Researcher: A lysine on one of the target's helices hydrogen-bonds to the binder's backbone, in a site rich in charged side chains. The target is a DUF1090 domain-containing protein from Pseudomonas: MKVRSALTLLVTLGLATGTAQAAQPDPGLTGCAAKRSAIENQLEYARKHNNWGEIRGLEKALKENAAHCTDASLKQQREAKIAEAKAEVVERKADLVEAQAKGDKDKITKRERKLAESEAELKQAELELNK

The starting design is a 68-residue minibinder: SVFRALARKVKAYVRERGLSPNPSAEEIRRFFRELADDDDEDEAERRERRSLRRTYSDEELFQILANA

Backbone model:
């Protein structure tokens, strides 16, 4: 039984998953209101930590949200992101098939990782659609 | 910070490609596709990038990082 080797690999990967956290909206909000709340929360964090470049970028994003965000335009942007993520999955599948045909074990492993990443991105894009 | 590392990558991309202050949607999508192909991105950078991309459109995130 060699189960210990698999557990060791999983633990090693898990150690790097620390700490950085995107801003989250306040509970109960959706659409542009949620997006504004997330920007405001991230801006609060940036100000607390004196991250001047981040502050500048986020202040501009907050102004653009206030001026231009509609729930309809946000949904359209999210639908476009889903379409792009689907196209990426298709591309990564083709890359894997190519590597398999050549028998290049290192490329097969890399292309399997890239495919899995693209599938995770698609799933996340779909989850964001109605937030 | 991972945010600063991403900001440096955006600024380098703008400089290397001679992009205008308002790049096209295609130029921005290409940046994020190339970033996703980057083998040197570590797990913390990938997690932060994915978390930010959840909140912001690609155009918004690019602009936030370019102005950082």
């Amino acid at each position: 039984m060699k189960v210990r080797s698999a557990l060791t690999l999983l633990v090693t990967l898990g150690l790097a998953t620390g700490t950085a956290q995107a801003a989250q909206p306040d509970p109960g909000l959706t659409g542009c209101a949620a997006k504004r709340s997330a920007i405001e929360n991230q801006l609060e964090y940036a100000r607390k930590h004196n991250n001047w470049g981040e502050i500048r970028g986020l202040e501009k994003a907050l102004k653009e949200n206030a001026a231009h965000c509609t729930d309809a335009s946000l949904k359209q942007q999210r639908e476009a992101k889903i379409a792009e993520a689907k196209a990426e999955v298709v591309e990564r599948k083709a890359d894997l098939v190519e590597a398999q045909a050549k028998g290049d074990k290192d490329k097969i492993t890399k292309r399997e990782r890239k495919l899995a990443e693209s599938e995770a991105e698609l799933k996340q894009a779909e989850l964001e659609l109605n937030k | 910070s991972v945010f600063r590392a991403l900001a440096r990558k955006v600024k380098a991309y703008v400089r290397e490609r001679g992009l205008s202050p308002n790049p096209s949607a295609e130029e921005i999508r290409r940046f994020f596709r190339e970033l996703a192909d980057d083998d040197d991105e570590d797990e913390a950078e990938r997690r932060e990038r994915r978390s930010l991309r959840r909140t912001y459109s690609d155009e918004e995130l690019f602009q936030i990082l370019a102005n950082a």

Modeller: All the structures and binding effects here are computed rather than measured, so they may be mistaken.

Researcher: What does Y56F do, in the binder's loop after helix 3?

Modeller: It is predicted to improve binding and becomes the working design. Tyrosine rests on target I39 and hydrogen-bonds to Q42. Phenylalanine gives up that bond but reaches target L58 as well as I39, suggesting that this patch prefers a nonpolar ring.

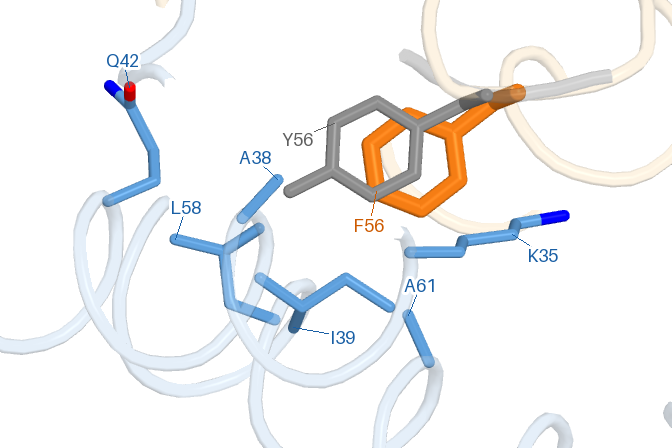
Y56F near target I39, Q42 and L58, with the old side chain gray, the new one orange and target residues blue. The close-ups each come from a single predicted structure, whose polar contacts are dashed; only those that persist from model to model count as bonds in the text.

Researcher: And S1F/F56Y, changing the N-terminus and restoring the tyrosine?

Modeller: Predicted binding is reduced, so F56 stays. F1 meets target E54, but the pose shifts and Y56 loses target L58 and the backbone bond to K81. That fits a preference for phenylalanine, though S1F may contribute.

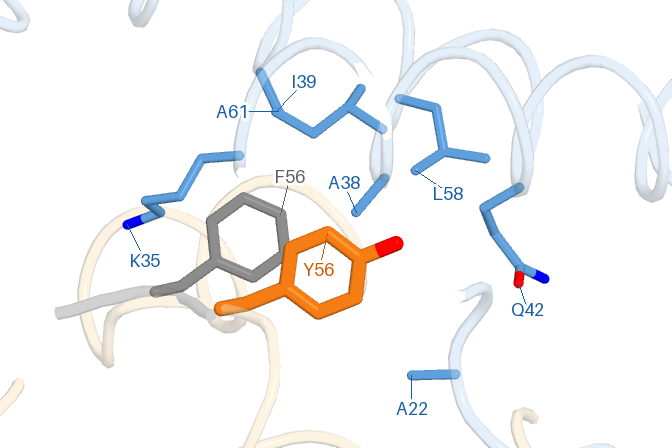
F56Y beside target I39, Q42 and L58.

Researcher: What about R47V/R53E in helix 3?

Modeller: The pair is computed to be strongly unfavorable and is dropped. R47 had touched target Q21, and R53's backbone had bonded to target K81. The variant cannot be placed reliably, so its contacts offer no explanation.

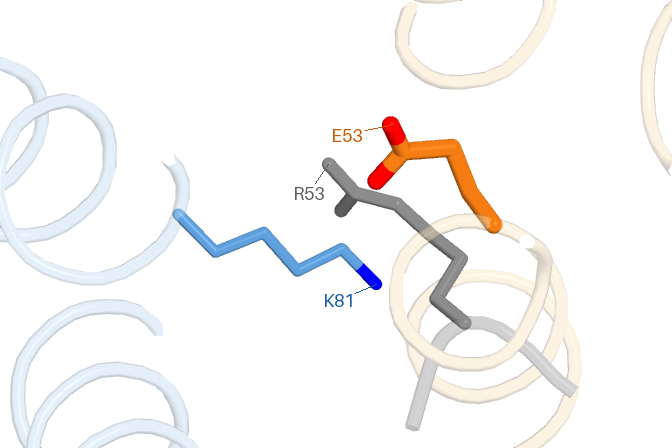
R53E near target K81, with the variant laid onto the earlier pose.

Researcher: L52M, in the same helix?

Modeller: It is predicted to be beneficial and is kept. Leucine only grazes target A22, and methionine only grazes target Q42, so the contacts don't explain the gain.

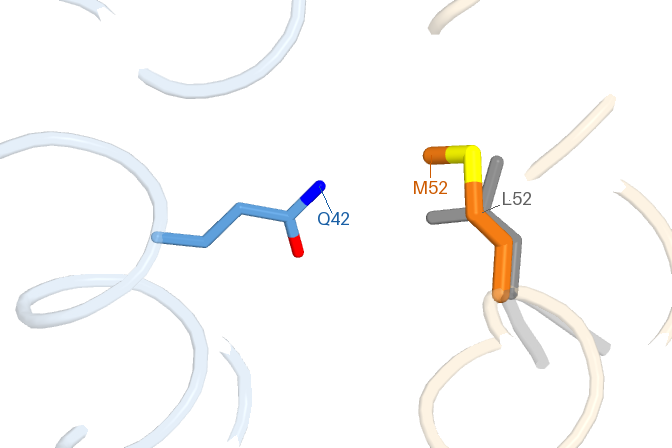
L52M beside target Q42.

Researcher: How does A36S/R50L fare, in helices 2 and 3?

Modeller: Predicted binding is improved, and both mutations carry forward. Serine keeps the backbone bond to target K114 and adds one through its hydroxyl. Leucine loses arginine's salt bridge to target E121 but still lies against it. Either mutation could be responsible.

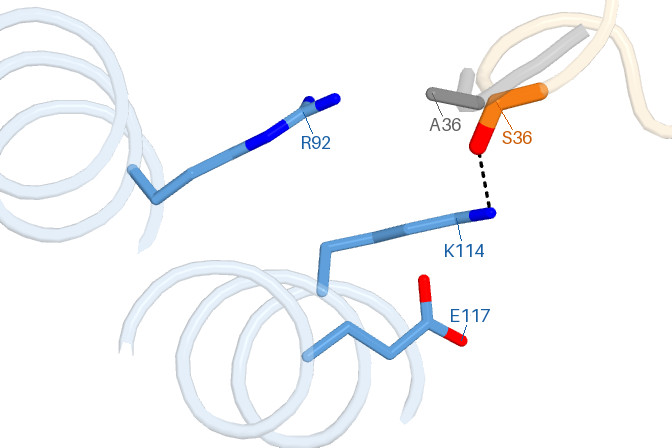
A36S near target R92, K114 and E117.

Researcher: What happens with R53G/R54A in helix 3?

Modeller: It is predicted to impair binding severely and is discarded. R54 had formed salt bridges with target E121 and E128, and the variant has no dependable placement. Losing those bridges may matter, and glycine may also loosen the helix.

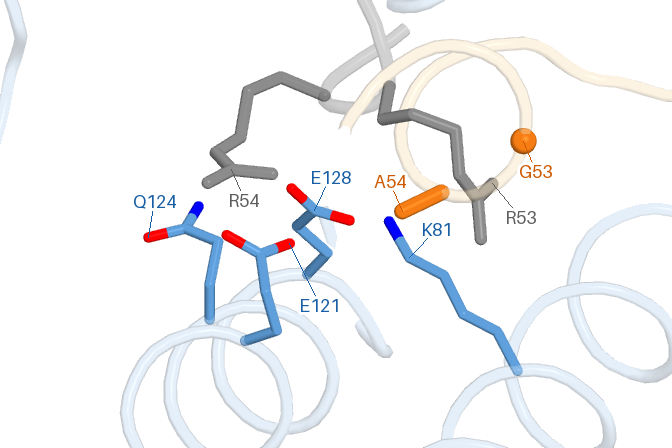
R53G/R54A laid onto the earlier pose, near target K81, E121, Q124 and E128.

Researcher: And R54N alone?

Modeller: This is predicted to be strongly deleterious, so R54 stays. Asparagine still touches target Q124, but it is short and uncharged, and both salt bridges vanish. The target's glutamate pair appears to need a long, positive side chain.

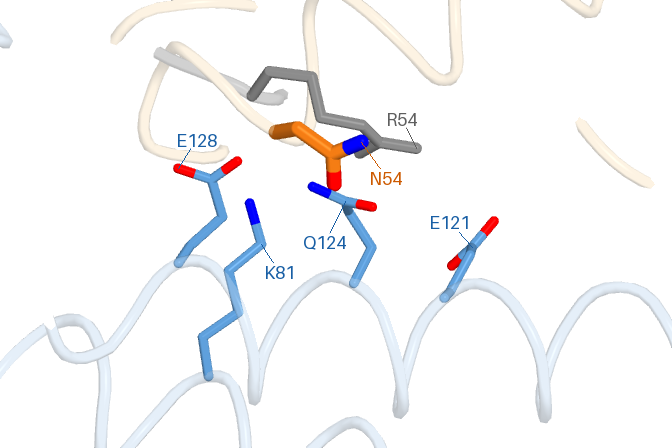
R54N among target E121, Q124 and E128.

Researcher: What of E48Y/T55I, also in helix 3?

Modeller: It is computed to be favorable and becomes the working design. E48 bonded to target T19 but sat near the like charge of E54, whereas tyrosine lies against that glutamate and hydrogen-bonds to it. Isoleucine settles onto target A22, A38 and Q42, which threonine only brushed. Relieved repulsion and closer packing could both help.

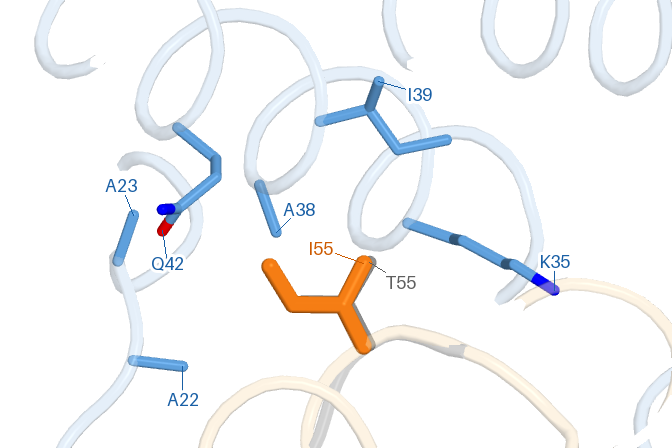
T55I near target A22, A38 and Q42.

Researcher: D58K, in helix 4?

Modeller: Predicted binding is essentially unchanged, and the mutation is left out. Aspartate had no stable contact. Lysine forms a salt bridge with target E84, but the pose shifts and binder R29 loses its own bridge to that residue, perhaps an even trade.

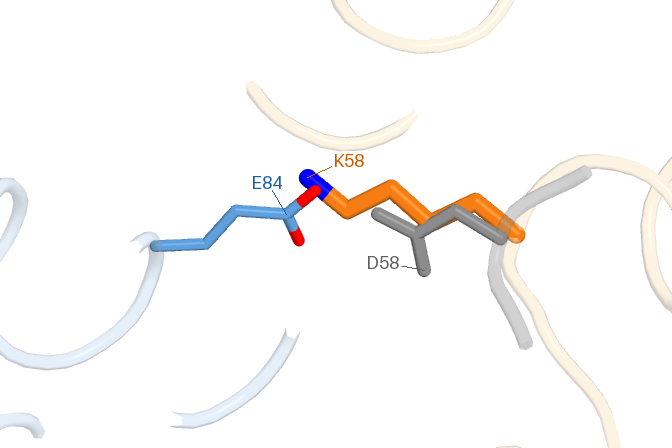
D58K beside target E84.

Researcher: What does Y48H do in helix 3?

Modeller: It is predicted to impair binding, so tyrosine remains. Histidine hardly reaches target E54, losing both the hydrogen bond and the packing, probably because it is shorter.

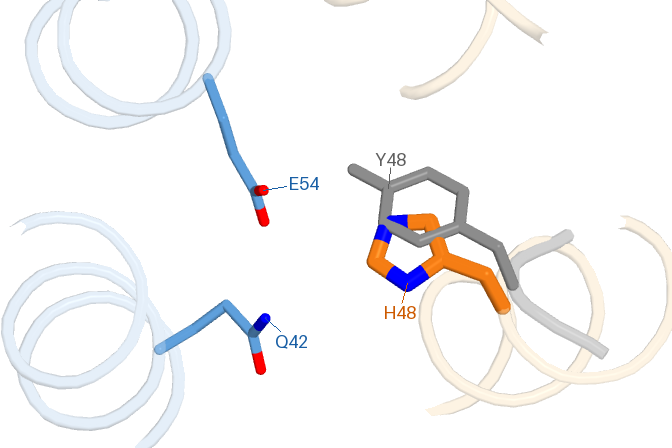
Y48H near target Q42 and E54.

Researcher: And F3R/R54T, in helices 1 and 3?

Modeller: The variant is computed to be unfavorable and is set aside. R3 adds a salt bridge to target E54, but F3's contact with target G53 goes, as does binder Y48's hold on that glutamate. Threonine touches target E128 without either of arginine's bridges, consistent with the earlier losses at binder position 54.

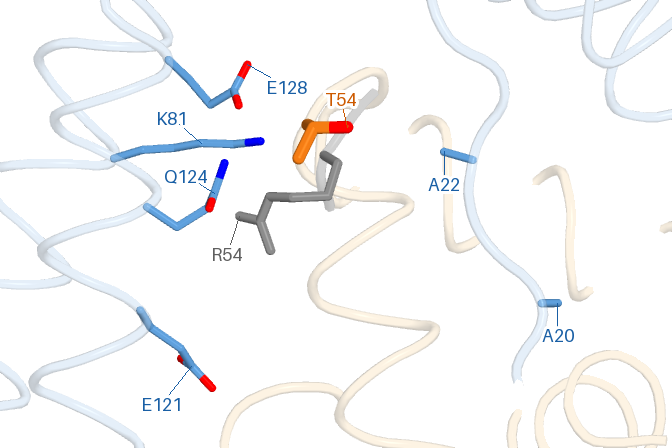
R54T near target E121, Q124 and E128.

Researcher: How about D42S/R53G, in the loop before helix 3 and the helix itself?

Modeller: It is predicted to be neutral and is not adopted. Binder position 42 has no lasting contact either way. Glycine loses R53's salt bridge to target E121 but keeps the backbone bond to target K81. This suggests that R54A was the main problem in R53G/R54A.

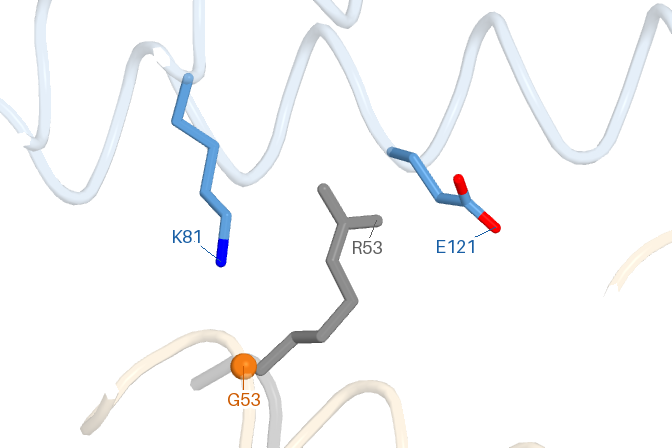
R53G beside target K81 and E121.

Researcher: N67L/A68F, at the C-terminus?

Modeller: Predicted binding stays about level, and the working design stands. The old residues only skimmed the target. Leucine now rests on target R56 and K60, and phenylalanine on G53, but covering that surface apparently adds little.

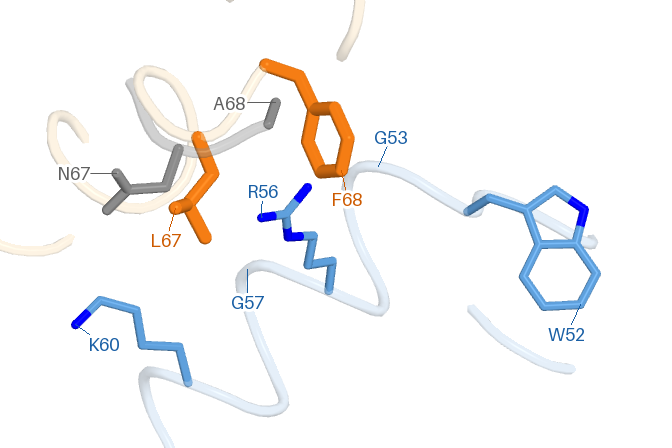
N67L/A68F near target G53, R56 and K60.

Researcher: What comes of D37H/R46K, in helices 2 and 3?

Modeller: The pair is predicted to be neutral, so neither is kept. Histidine touches target E91 and R92, shedding aspartate's repulsion from the first and its salt bridge to the second, which may cancel out. Lysine preserves arginine's bridge to target E117.

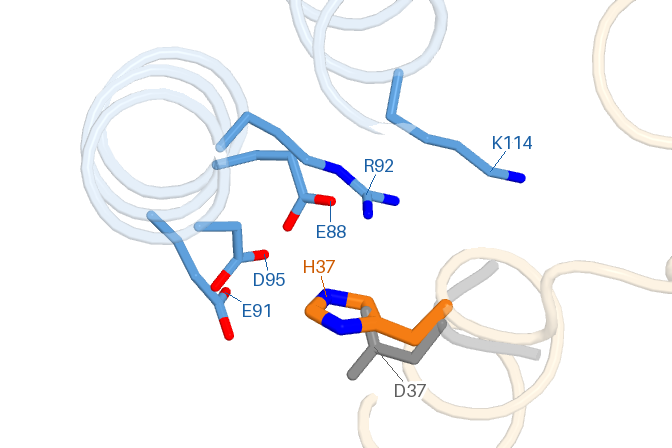
D37H among target E91, R92 and K114.

Researcher: And L50Y/S57Y, in helix 3 and the following loop?

Modeller: Predicted binding is sharply reduced, and both are rejected. Y57 extends serine's contact with target Q77, hydrogen-bonding to it and to the L74 backbone. Y50, however, largely loses leucine's packing against target E117 and E121. Its ring may fit poorly, though neither mutation is isolated.

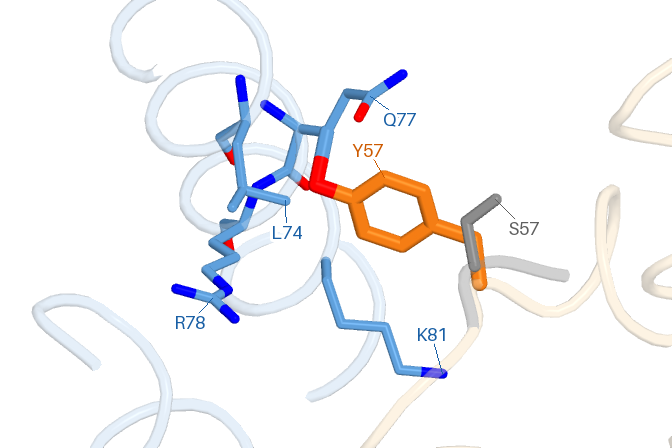
S57Y near target L74, Q77 and K81.

Researcher: I55M, in helix 3?

Modeller: It is predicted to be deleterious, so isoleucine stays. Methionine keeps target A22 and A38 and trades Q42 for I39, while binder R54 loses its bridge to target E121. The branched side chain may seat this helix better.

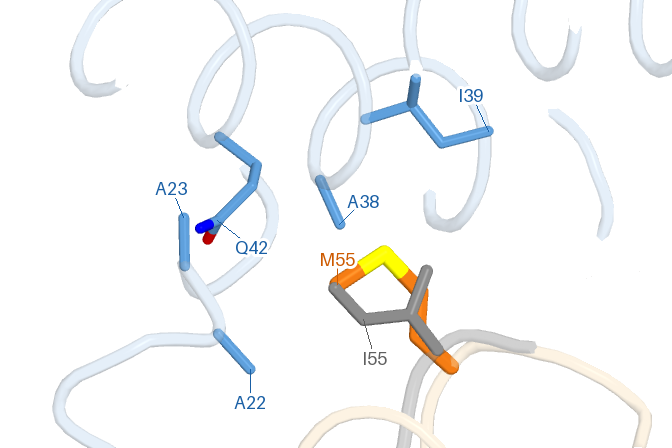
I55M among target A22, A38, I39 and Q42.

Researcher: What about R49L, in that helix too?

Modeller: Predicted binding hardly changes, and R49 is retained. Leucine loses the salt bridge to target E117 and finds no regular partner. New contacts elsewhere, including binder R33 with target E88, may compensate.

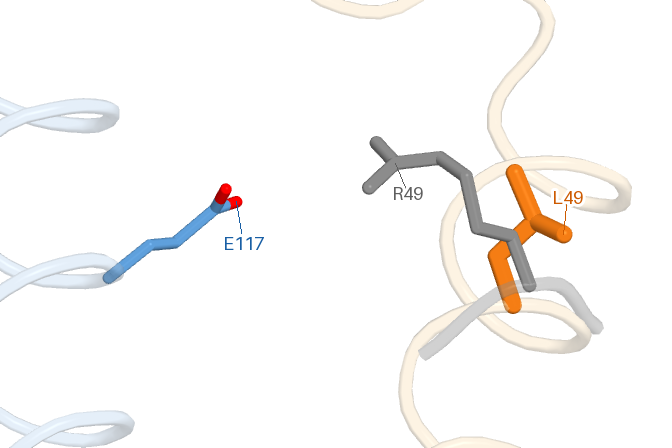
R49L beside target E117.

Researcher: And R46L, a turn away?

Modeller: It is predicted to be neutral and is not carried forward. This arginine's bridge to target E117 also goes, while binder E41 gains one to target K114. Either arginine seems dispensable while the other remains.

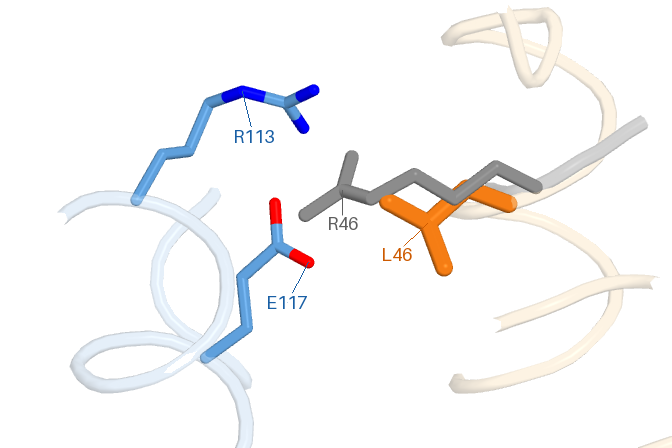
R46L near target R113 and E117.

Researcher: How does P21R/I64V fare, in a loop and helix 4?

Modeller: It is computed to be favorable, and both mutations are kept. Binder position 21 makes no persistent contact before or after. Valine keeps isoleucine's contact with target G57 but loses A61, while binder N67 settles against target K60. A smaller residue might let the helix sit closer, but the contacts leave the cause open.

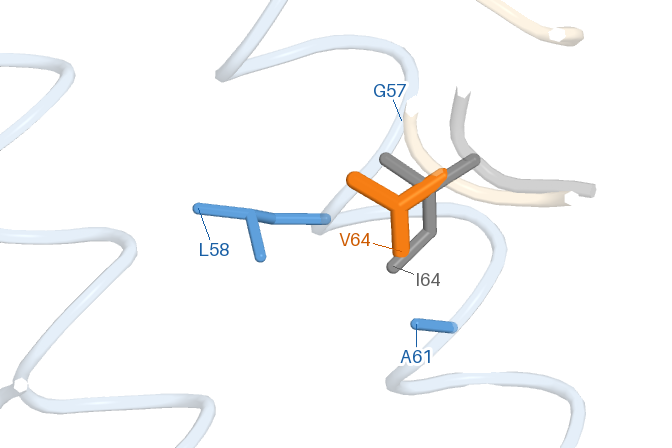
I64V near target G57, L58 and A61.

Researcher: Which design is best overall?

Modeller: The one carrying P21R/A36S/E48Y/R50L/L52M/T55I/Y56F/I64V. Its predicted binding is greatly improved over the start, and its interface is modelled with confidence: SVFRALARKVKAYVRERGLSRNPSAEEIRRFFRELSDDDDEDEAERRYRLSMRRIFSDEELFQVLANA

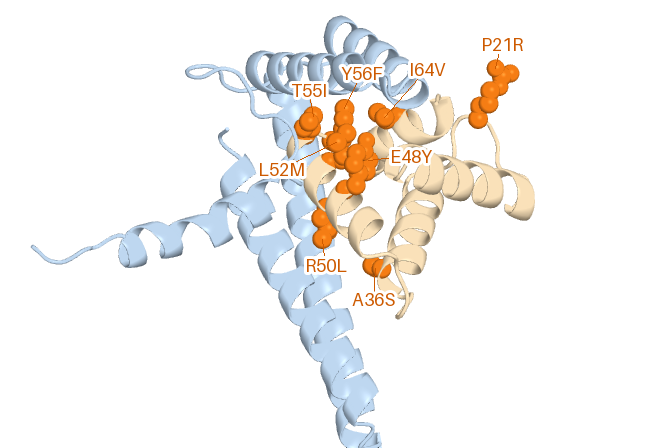
The whole final complex, with the target pale blue, the binder pale orange and side chains that differ from the start as orange spheres.

Researcher: So what does this target want from a binder?

Modeller: The predictions favor an interface built on helix 3 and the loop after it. The clearest preference is for arginine at binder position 54, bridging target E121 and E128. They also favor branched, nonpolar I55 against target A22, A38 and Q42, F56 against target I39 and L58, and Y48 hydrogen-bonding to target E54. Binder M52 is favored for unclear reasons, while R21, S36, L50 and V64 have support only from paired mutations.

The predictions argue against short, uncharged residues at binder position 54, histidine at 48 and methionine at 55, and against the pairs R47V/R53E and L50Y/S57Y. Extra contacts alone are not enough, since neither a new salt bridge from binder position 58 nor a bulkier C-terminus improves predicted binding.